# Nanobody substitutions against a DCD domain-containing protein

The target was a DCD domain-containing protein from Planctomycetota, possibly a single domain of the full protein.

Target sequence: MTSQTFIFECSSSTYLDCVEKNLFGSNKPWPLEIKTGDYLLLHHYEIGGLLGLWQATSNGGKNLVPKVWGGKFPYQVKVKLVIPKVTDVPKSVLKKLGIDAAIGRFDNCVDEDTAEDLIRSLLGAAS

Starting nanobody (VHH) sequence: DVQLVESGGGLVQPGGSLRLSCAASESIPNLFLVAWYRQGPGEQRELVAVIFRSGSTVYADSVKGRFTISRDNAKNMVYLLMSNLRPEDTAVYYCNRLQSEPWGQGTQVTVSS

Predicted starting complex, target first:
Amino acid sequence: MTSQTFIFECSSSTYLDCVEKNLFGSNKPWPLEIKTGDYLLLHHYEIGGLLGLWQATSNGGKNLVPKVWGGKFPYQVKVKLVIPKVTDVPKSVLKKLGIDAAIGRFDNCVDEDTAEDLIRSLLGAAS
Amino acid sequence: DVQLVESGGGLVQPGGSLRLSCAASESIPNLFLVAWYRQGPGEQRELVAVIFRSGSTVYADSVKGRFTISRDNAKNMVYLLMSNLRPEDTAVYYCNRLQSEPWGQGTQVTVSS
Repeated sequence: MTSQTFIFECSSSTYLDCVEKNLFGSNKPWPLEIKTGDYLLLHHYEIGGLLGLWQATSNGGKNLVPKVWGGKFPYQVKVKLVIPKVTDVPKSVLKKLGIDAAIGRFDNCVDEDTAEDLIRSLLGAAS
Repeated sequence: DVQLVESGGGLVQPGGSLRLSCAASESIPNLFLVAWYRQGPGEQRELVAVIFRSGSTVYADSVKGRFTISRDNAKNMVYLLMSNLRPEDTAVYYCNRLQSEPWGQGTQVTVSS
């Protein structure tokens, strides 16, 4: 089947846990759709950039690591970093995905063309 | 679940050419992307090239203009055509879905006079 690409949001207060614990999480259940091998993007909405390309090392699940983030983000997936580069994302792409600063985290599975564009930007960024 | 097997490596003189092959256990058109990596002696594995299902490609700066990644869906293969080879290109080459375990055994390319 076709791989899917998901995008997660982080802030300055949650970023280090994502990177240090190799864990992404959400307060909504959509991560339960994630399968091992799916590609994941991490967007820092305060700074406005993509922080690497990641890949799921588990299926999505509830409370894979209990009490992380005080239990606020129980729908989780274990991850590994596969492109350790950072890039800006055009605001038009962010707006189309519903992750602009006007806020609302909407659908978190990106279409294939958008995923390709974002991955290309990461691969072209200075590390 | 997808197994990618590398072949086509060998000994080649500087300035020479070599084509590496990547065979998949599943249909290549079902893979969103395939990448070539290489690892030289004592070095970290580095990304060389990516080909997306769309046919679009990305190359590391060190190989742009010399290497060409391509795919043949009918043969279920991805290729890396390496031209104008340099001693610095000596490495074990791997194809992969972007650092996805497990890695294949790789194929050795040695560029030596």

The target site combined a helix, carrying Glu112, Glu116, Ile119 and Arg120, with strands bearing Tyr39, Lys80 and Val82. The binder's CDR2 faced the helix, CDR3 faced the strands, and CDR1 touched both. Numbering is sequential along each chain and follows no antibody scheme. All structures and outcomes here were computed, and no affinity was measured.

## 1. Ser100Phe

Ser100Phe in CDR3 was predicted to strengthen binding and became the current lead. Serine had only grazed target Gln55 and Lys80, whereas the phenyl ring lay against target Thr36 and Gly37, probably covering surface that serine could not reach. Binder Leu98 also gained contact with target Leu53, and binder Gln99 a hydrogen bond to the target's Val82 backbone.

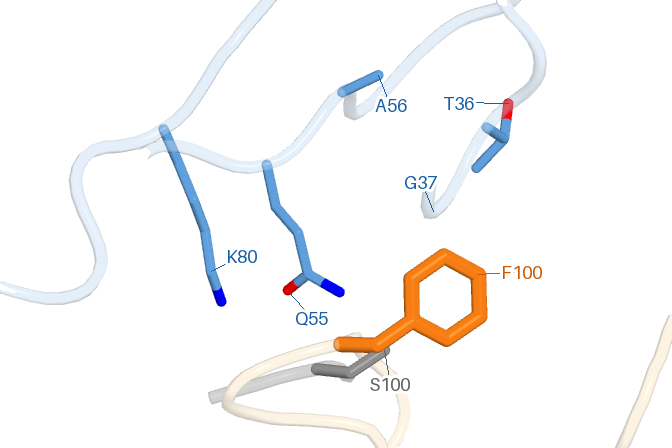
Ser100Phe near target Thr36, Gly37, Gln55 and Lys80, with the old side chain gray, the new one orange and target residues blue. In every panel, a dashed line is a polar contact in that particular model; the text follows the consensus of the predictions, so the two can differ.

## 2. Leu33Ile and Ser56Gly

Together, Leu33Ile in CDR1 and Ser56Gly in CDR2 were expected to enhance affinity, and both were carried forward. Isoleucine kept leucine's contact with target Tyr39 and added target Ile119, bridging strand and helix. Glycine gave up serine's hydrogen bonds to target Glu116 and Arg120, and binder Gln99 lost its bonds to the strands. The hydrophobic bridge may have outweighed these losses, but neither substitution was tested alone.

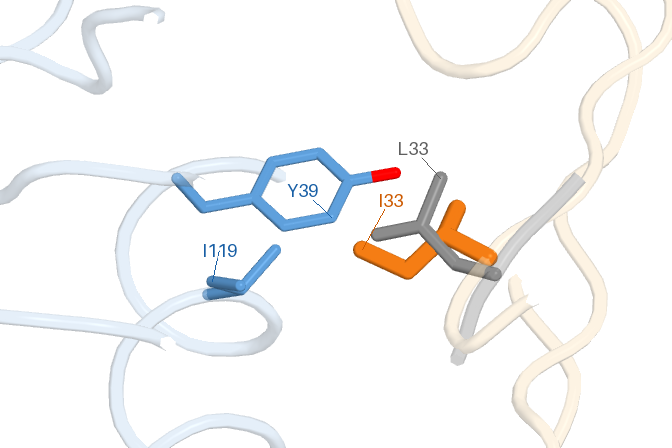
Leu33Ile beside target Tyr39 and Ile119.

## 3. Phe32His and Phe52His

Combining Phe32His in CDR1 with Phe52His in CDR2 was computed to be highly unfavorable, and the current lead stood. The mutant could not be placed reliably on the target. Both phenylalanines had rested on target Glu116 and Ile119, with Phe32 also reaching target Tyr39, Glu112 and Ala115. Smaller, more polar rings probably suited these surfaces poorly, although their separate effects were unresolved.

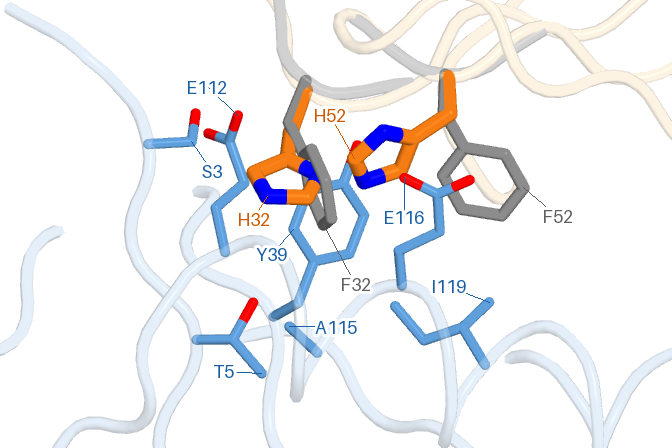
Phe32His and Phe52His laid onto the earlier design's pose, near target Tyr39, Glu112, Ala115, Glu116 and Ile119.

## 4. Asn30Ser

Asn30Ser in CDR1 left predicted binding essentially unchanged and was not kept. Asparagine had brushed target Thr2 and Ser3, and serine made no consistent contact, suggesting there had been little to lose.

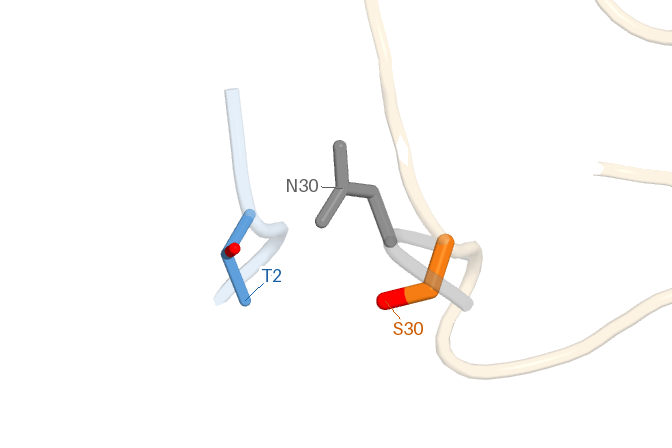
Asn30Ser near target Thr2.

## 5. Ile33Met

Ile33Met was predicted to weaken binding sharply and was discarded. Methionine still touched target Tyr39 and Ile119, but binder Arg97 lost its hydrogen bonds to target Ser3 and Gly37, and binder Phe100 left Tyr39. The longer, unbranched side chain may have disturbed the neighboring CDR3.

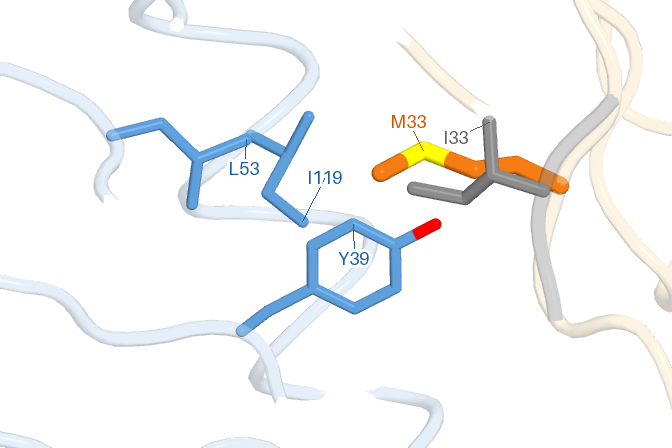
Ile33Met among target Tyr39, Leu53 and Ile119.

## 6. Gly56Leu

The predicted effect of Gly56Leu was strongly negative, so glycine stayed. Leucine pressed against target Glu116 and Arg120, which glycine had hardly reached. However, Arg120 lost its backbone hydrogen bond with binder Thr57 and its contact with binder Val58. Nonpolar bulk between these charged residues apparently displaced more useful interactions.

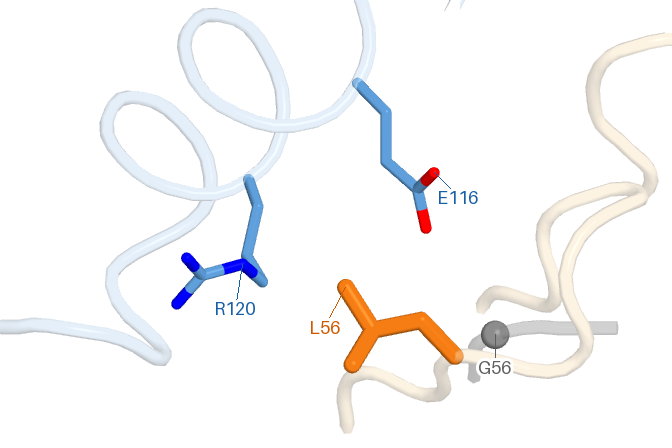
Gly56Leu beside target Glu116 and Arg120.

## 7. Gly56Ala and Arg97Leu

Gly56Ala with Arg97Leu in CDR3 was predicted to destabilize the complex greatly, and neither was adopted. Alanine touched target Arg120, and binder Thr57 and Val58 again lost their hold on it. Leu97 preserved the backbone hydrogen bond to target Tyr39 but could not replace arginine's bonds to target Ser3 and the Gly37 backbone. Either substitution could have caused the decline.

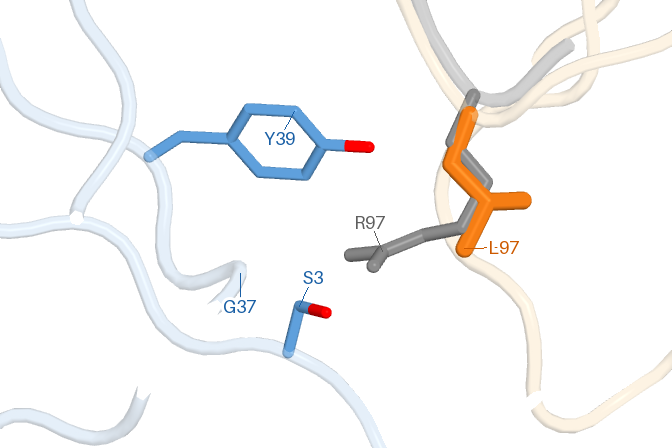
Arg97Leu near target Ser3, Gly37 and Tyr39.

## 8. Phe52Tyr

Phe52Tyr was expected to reduce affinity severely and was set aside. Phenylalanine had sat against target Glu116, Ile119 and Arg120, while the mutant had no dependable binding pose. The added hydroxyl may have crowded the helix or been buried without a partner. This fitted a preference for a nonpolar ring, as the earlier histidine pair had suggested.

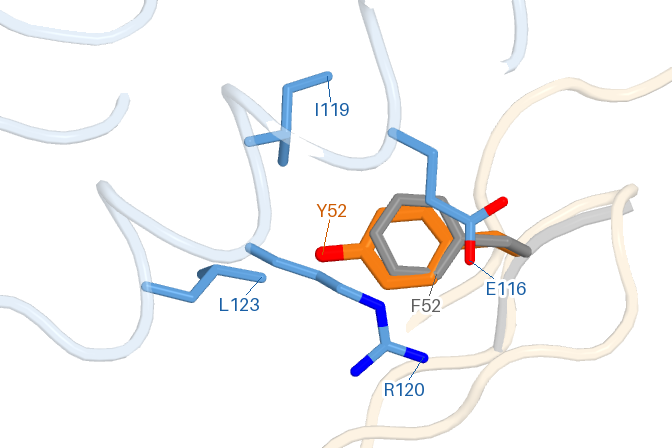
Phe52Tyr laid onto the earlier design's pose, near target Glu116, Ile119, Arg120 and Leu123.

## 9. Val50Thr

Val50Thr in CDR2 was computed to be roughly neutral, and valine was retained. Threonine made fuller contact with target Leu123, while binder Phe52 lost contact with target Arg120. The similar shapes of valine and threonine may explain the tolerance.

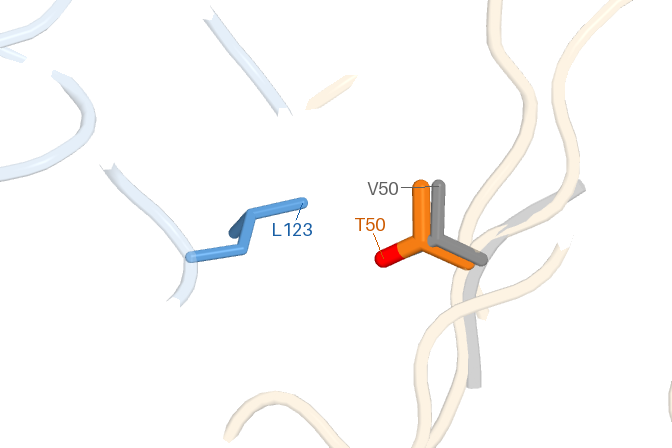
Val50Thr beside target Leu123.

## 10. Leu98Met and Phe100Ile

The CDR3 pair Leu98Met and Phe100Ile was predicted to weaken binding and was dropped. Methionine reached target Ile83, where leucine had only skimmed nearby hydrophobic residues. Ile100 kept target Gln55 but lost the ring's contacts with Gly37 and Tyr39. Binder Ile33 also left target Ile119, and binder Glu101 lost its salt bridge with target Lys80. The losses seemed to outweigh the gain, though neither substitution was isolated.

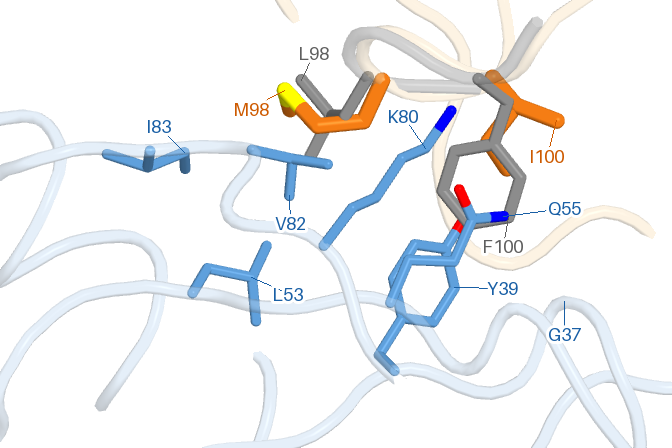
Leu98Met and Phe100Ile near target Gly37, Tyr39, Gln55 and Ile83.

## 11. Ile33Asp and Arg97Leu

For Ile33Asp with Arg97Leu, the predicted effect was strongly negative, leaving the current lead in place. No credible pose emerged. Aspartate put a charge where isoleucine had met target Tyr39 and Ile119, and leucine removed the side chain that had bonded to target Ser3 and Gly37. Both were plausible causes.

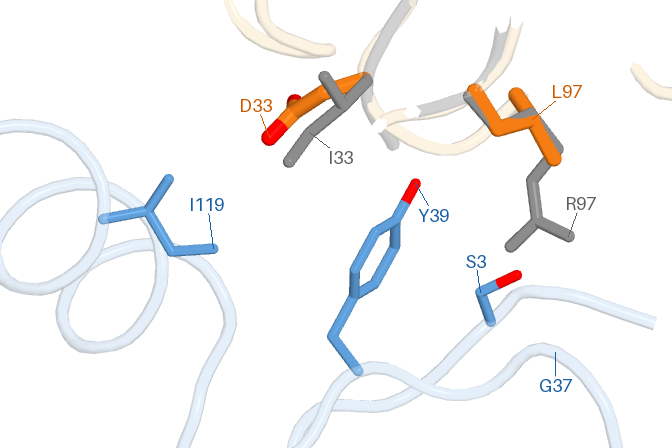
Ile33Asp and Arg97Leu laid onto the earlier design's pose, near target Ser3, Gly37, Tyr39 and Ile119.

## 12. Leu98Trp

Leu98Trp was computed to be very unfavorable and was not kept. Tryptophan reached far more than leucine had, contacting target Leu53, Val82, Ile83 and Leu123 and hydrogen bonding to the Val82 backbone. Yet binder Ile33 lost target Ile119, and binder Arg97 lost its bonds to target Ser3 and Gly37. The large ring probably fitted only by shifting its neighbors.

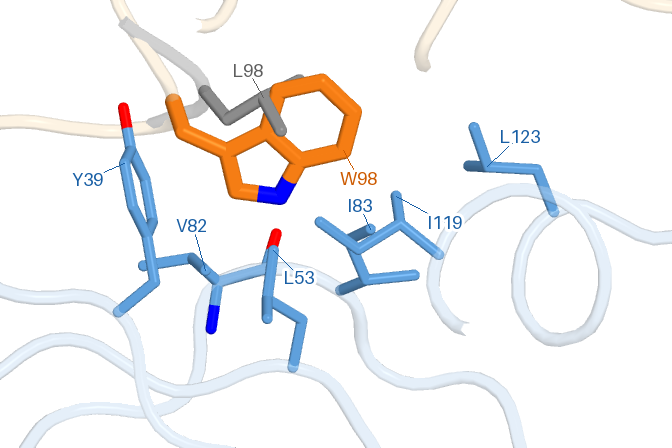
Leu98Trp among target Leu53, Val82, Ile83 and Leu123.

## 13. Ile33Met and Ser54Arg

Ile33Met with Ser54Arg in CDR2 was expected to reduce affinity substantially, so the current lead remained. Arginine traded serine's hydrogen bond to target Glu116 for a salt bridge with target Asp113. Methionine kept isoleucine's partners, but binder Arg97 again lost target Gly37, and binder Phe100 lost target Tyr39. Since Ile33Met had been damaging alone, the result showed only that arginine did not rescue it.

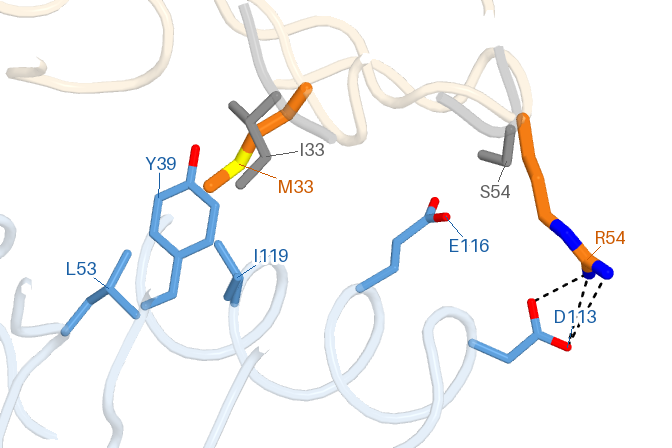
Ile33Met and Ser54Arg near target Tyr39, Asp113, Glu116 and Ile119.

## 14. Gln99Gly

Gln99Gly in CDR3 was predicted to stabilize the complex and became the current lead. Glycine gave up most of glutamine's contact with target Val82. In exchange, binder Arg97 settled against target Tyr39, and binder Leu98 against target Leu53 and Ile83. Removing the side chain may have given the loop room or backbone freedom to seat better.

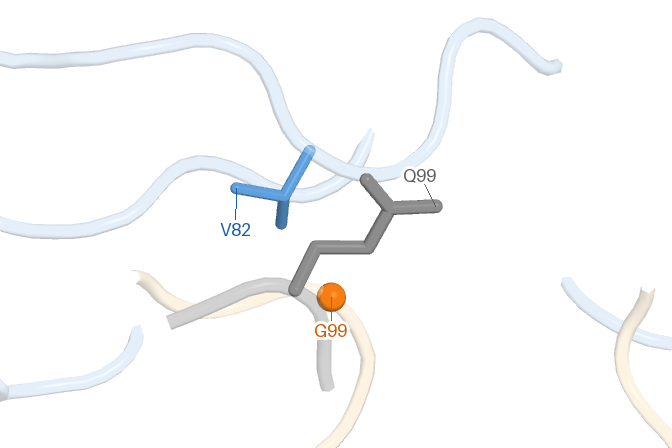
Gln99Gly near target Val82.

## 15. Leu98Phe and Phe100Ile

Leu98Phe with Phe100Ile was predicted to weaken binding greatly, and both were discarded. Phe98 added target Ile119 and Leu123 to leucine's contacts, while Ile100 kept only Gln55 from the broad target patch that the ring had covered. Binder Arg97 lost its bond to target Gly37, and binder Ile33 lost target Ile119, as in the other position 98 mutants. Crowding at 98 and reduced coverage at 100 may both have contributed.

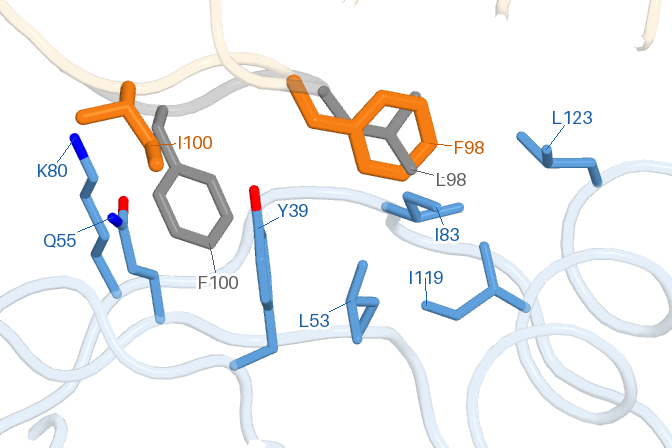
Leu98Phe and Phe100Ile near target Tyr39, Leu53, Gln55, Ile83, Ile119 and Leu123.

## 16. Asn30Ser

Retested on the current lead, Asn30Ser made no appreciable difference to expected affinity and was not adopted. Asparagine had lightly touched target Thr2 and Ser3, and serine made similarly faint contact with target Met1 and Thr2.

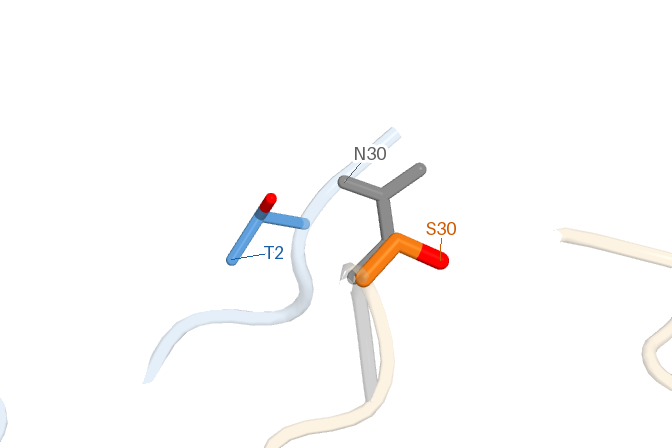
Asn30Ser beside target Thr2.

## 17. Pro29Ser

The predicted effect of Pro29Ser in CDR1 was negligible, and proline stayed. Neither residue made lasting contact with the target, and proline's rigidity seemed unnecessary for the modelled pose.

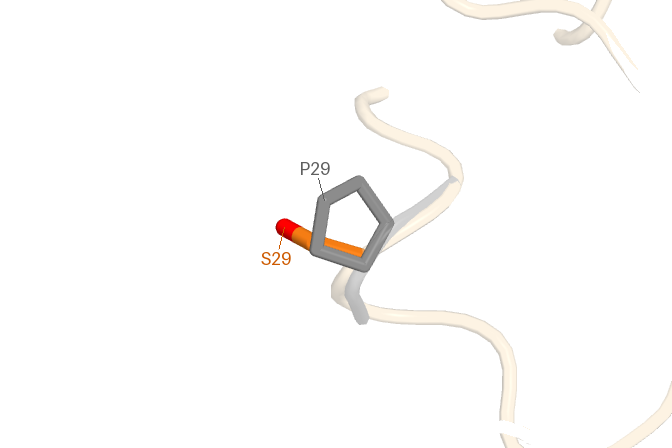
Pro29Ser, with no target residue close enough to be drawn.

## 18. Glu26Phe

Glu26Phe in CDR1 was computed to be about neutral and was not carried forward. Glutamate had grazed target Met1, and phenylalanine found no steady partner, probably lying too far from the site to help. Binder Glu101 lost some contact with target Lys80 without evident cost.

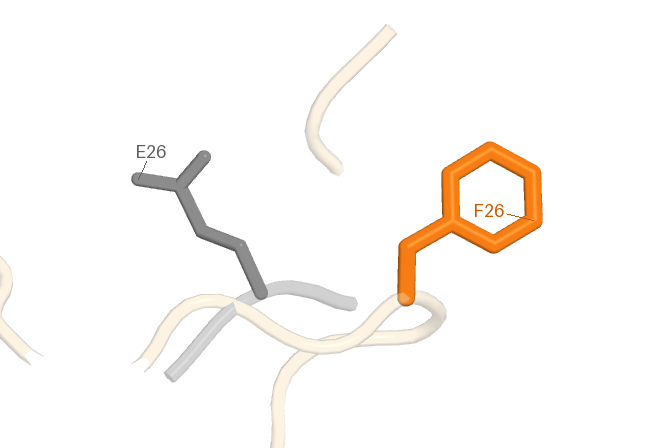
Glu26Phe with the old binder laid onto the new pose, and no target residue close enough to be drawn.

## The final design and what the target favored

The best design was mutant 14, carrying Leu33Ile, Ser56Gly, Gln99Gly and Ser100Phe. It was predicted to bind far more strongly than the starting nanobody, with a confidently modelled interface.

Final sequence: DVQLVESGGGLVQPGGSLRLSCAASESIPNLFIVAWYRQGPGEQRELVAVIFRSGGTVYADSVKGRFTISRDNAKNMVYLLMSNLRPEDTAVYYCNRLGFEPWGQGTQVTVSS

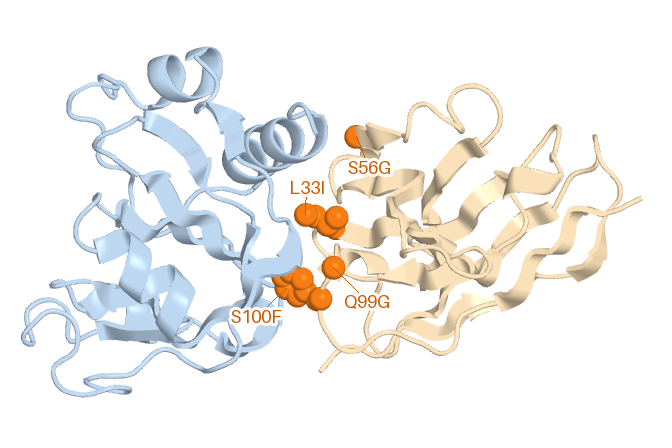
The final complex, with the target pale blue, the binder pale orange and side chains that differ from the start as orange spheres.

Along the target helix, the predictions favored nonpolar rings at binder positions 32 and 52, with branched Ile33 bridging target Tyr39 and Ile119. Binder Arg53 formed a salt bridge with target Glu112, and binder Ser54 a hydrogen bond to target Glu116, although neither was varied alone. Glycine at binder position 56 left Thr57 and Val58 free to engage target Arg120.

On the strands, the predictions favored a broad ring at binder position 100, covering target Gly37, Tyr39 and Gln55, preceded by glycine at 99 and a modestly sized leucine at 98 against target Leu53 and Ile83. Binder Arg97 supplied hydrogen bonds to target Ser3, Gly37 and Tyr39, and binder Glu101 paired with target Lys80. The substitutions tried at binder positions 26, 29, 30 and 50 mattered little.

The predictions argued against tyrosine at binder position 52, methionine at 33, leucine at 56 and tryptophan at 98. Combinations that put histidine at 32 and 52, aspartate at 33, leucine at 97 or isoleucine at 100 also fared poorly. Above all, they disfavored bulk that gained contacts for one residue at its neighbors' expense.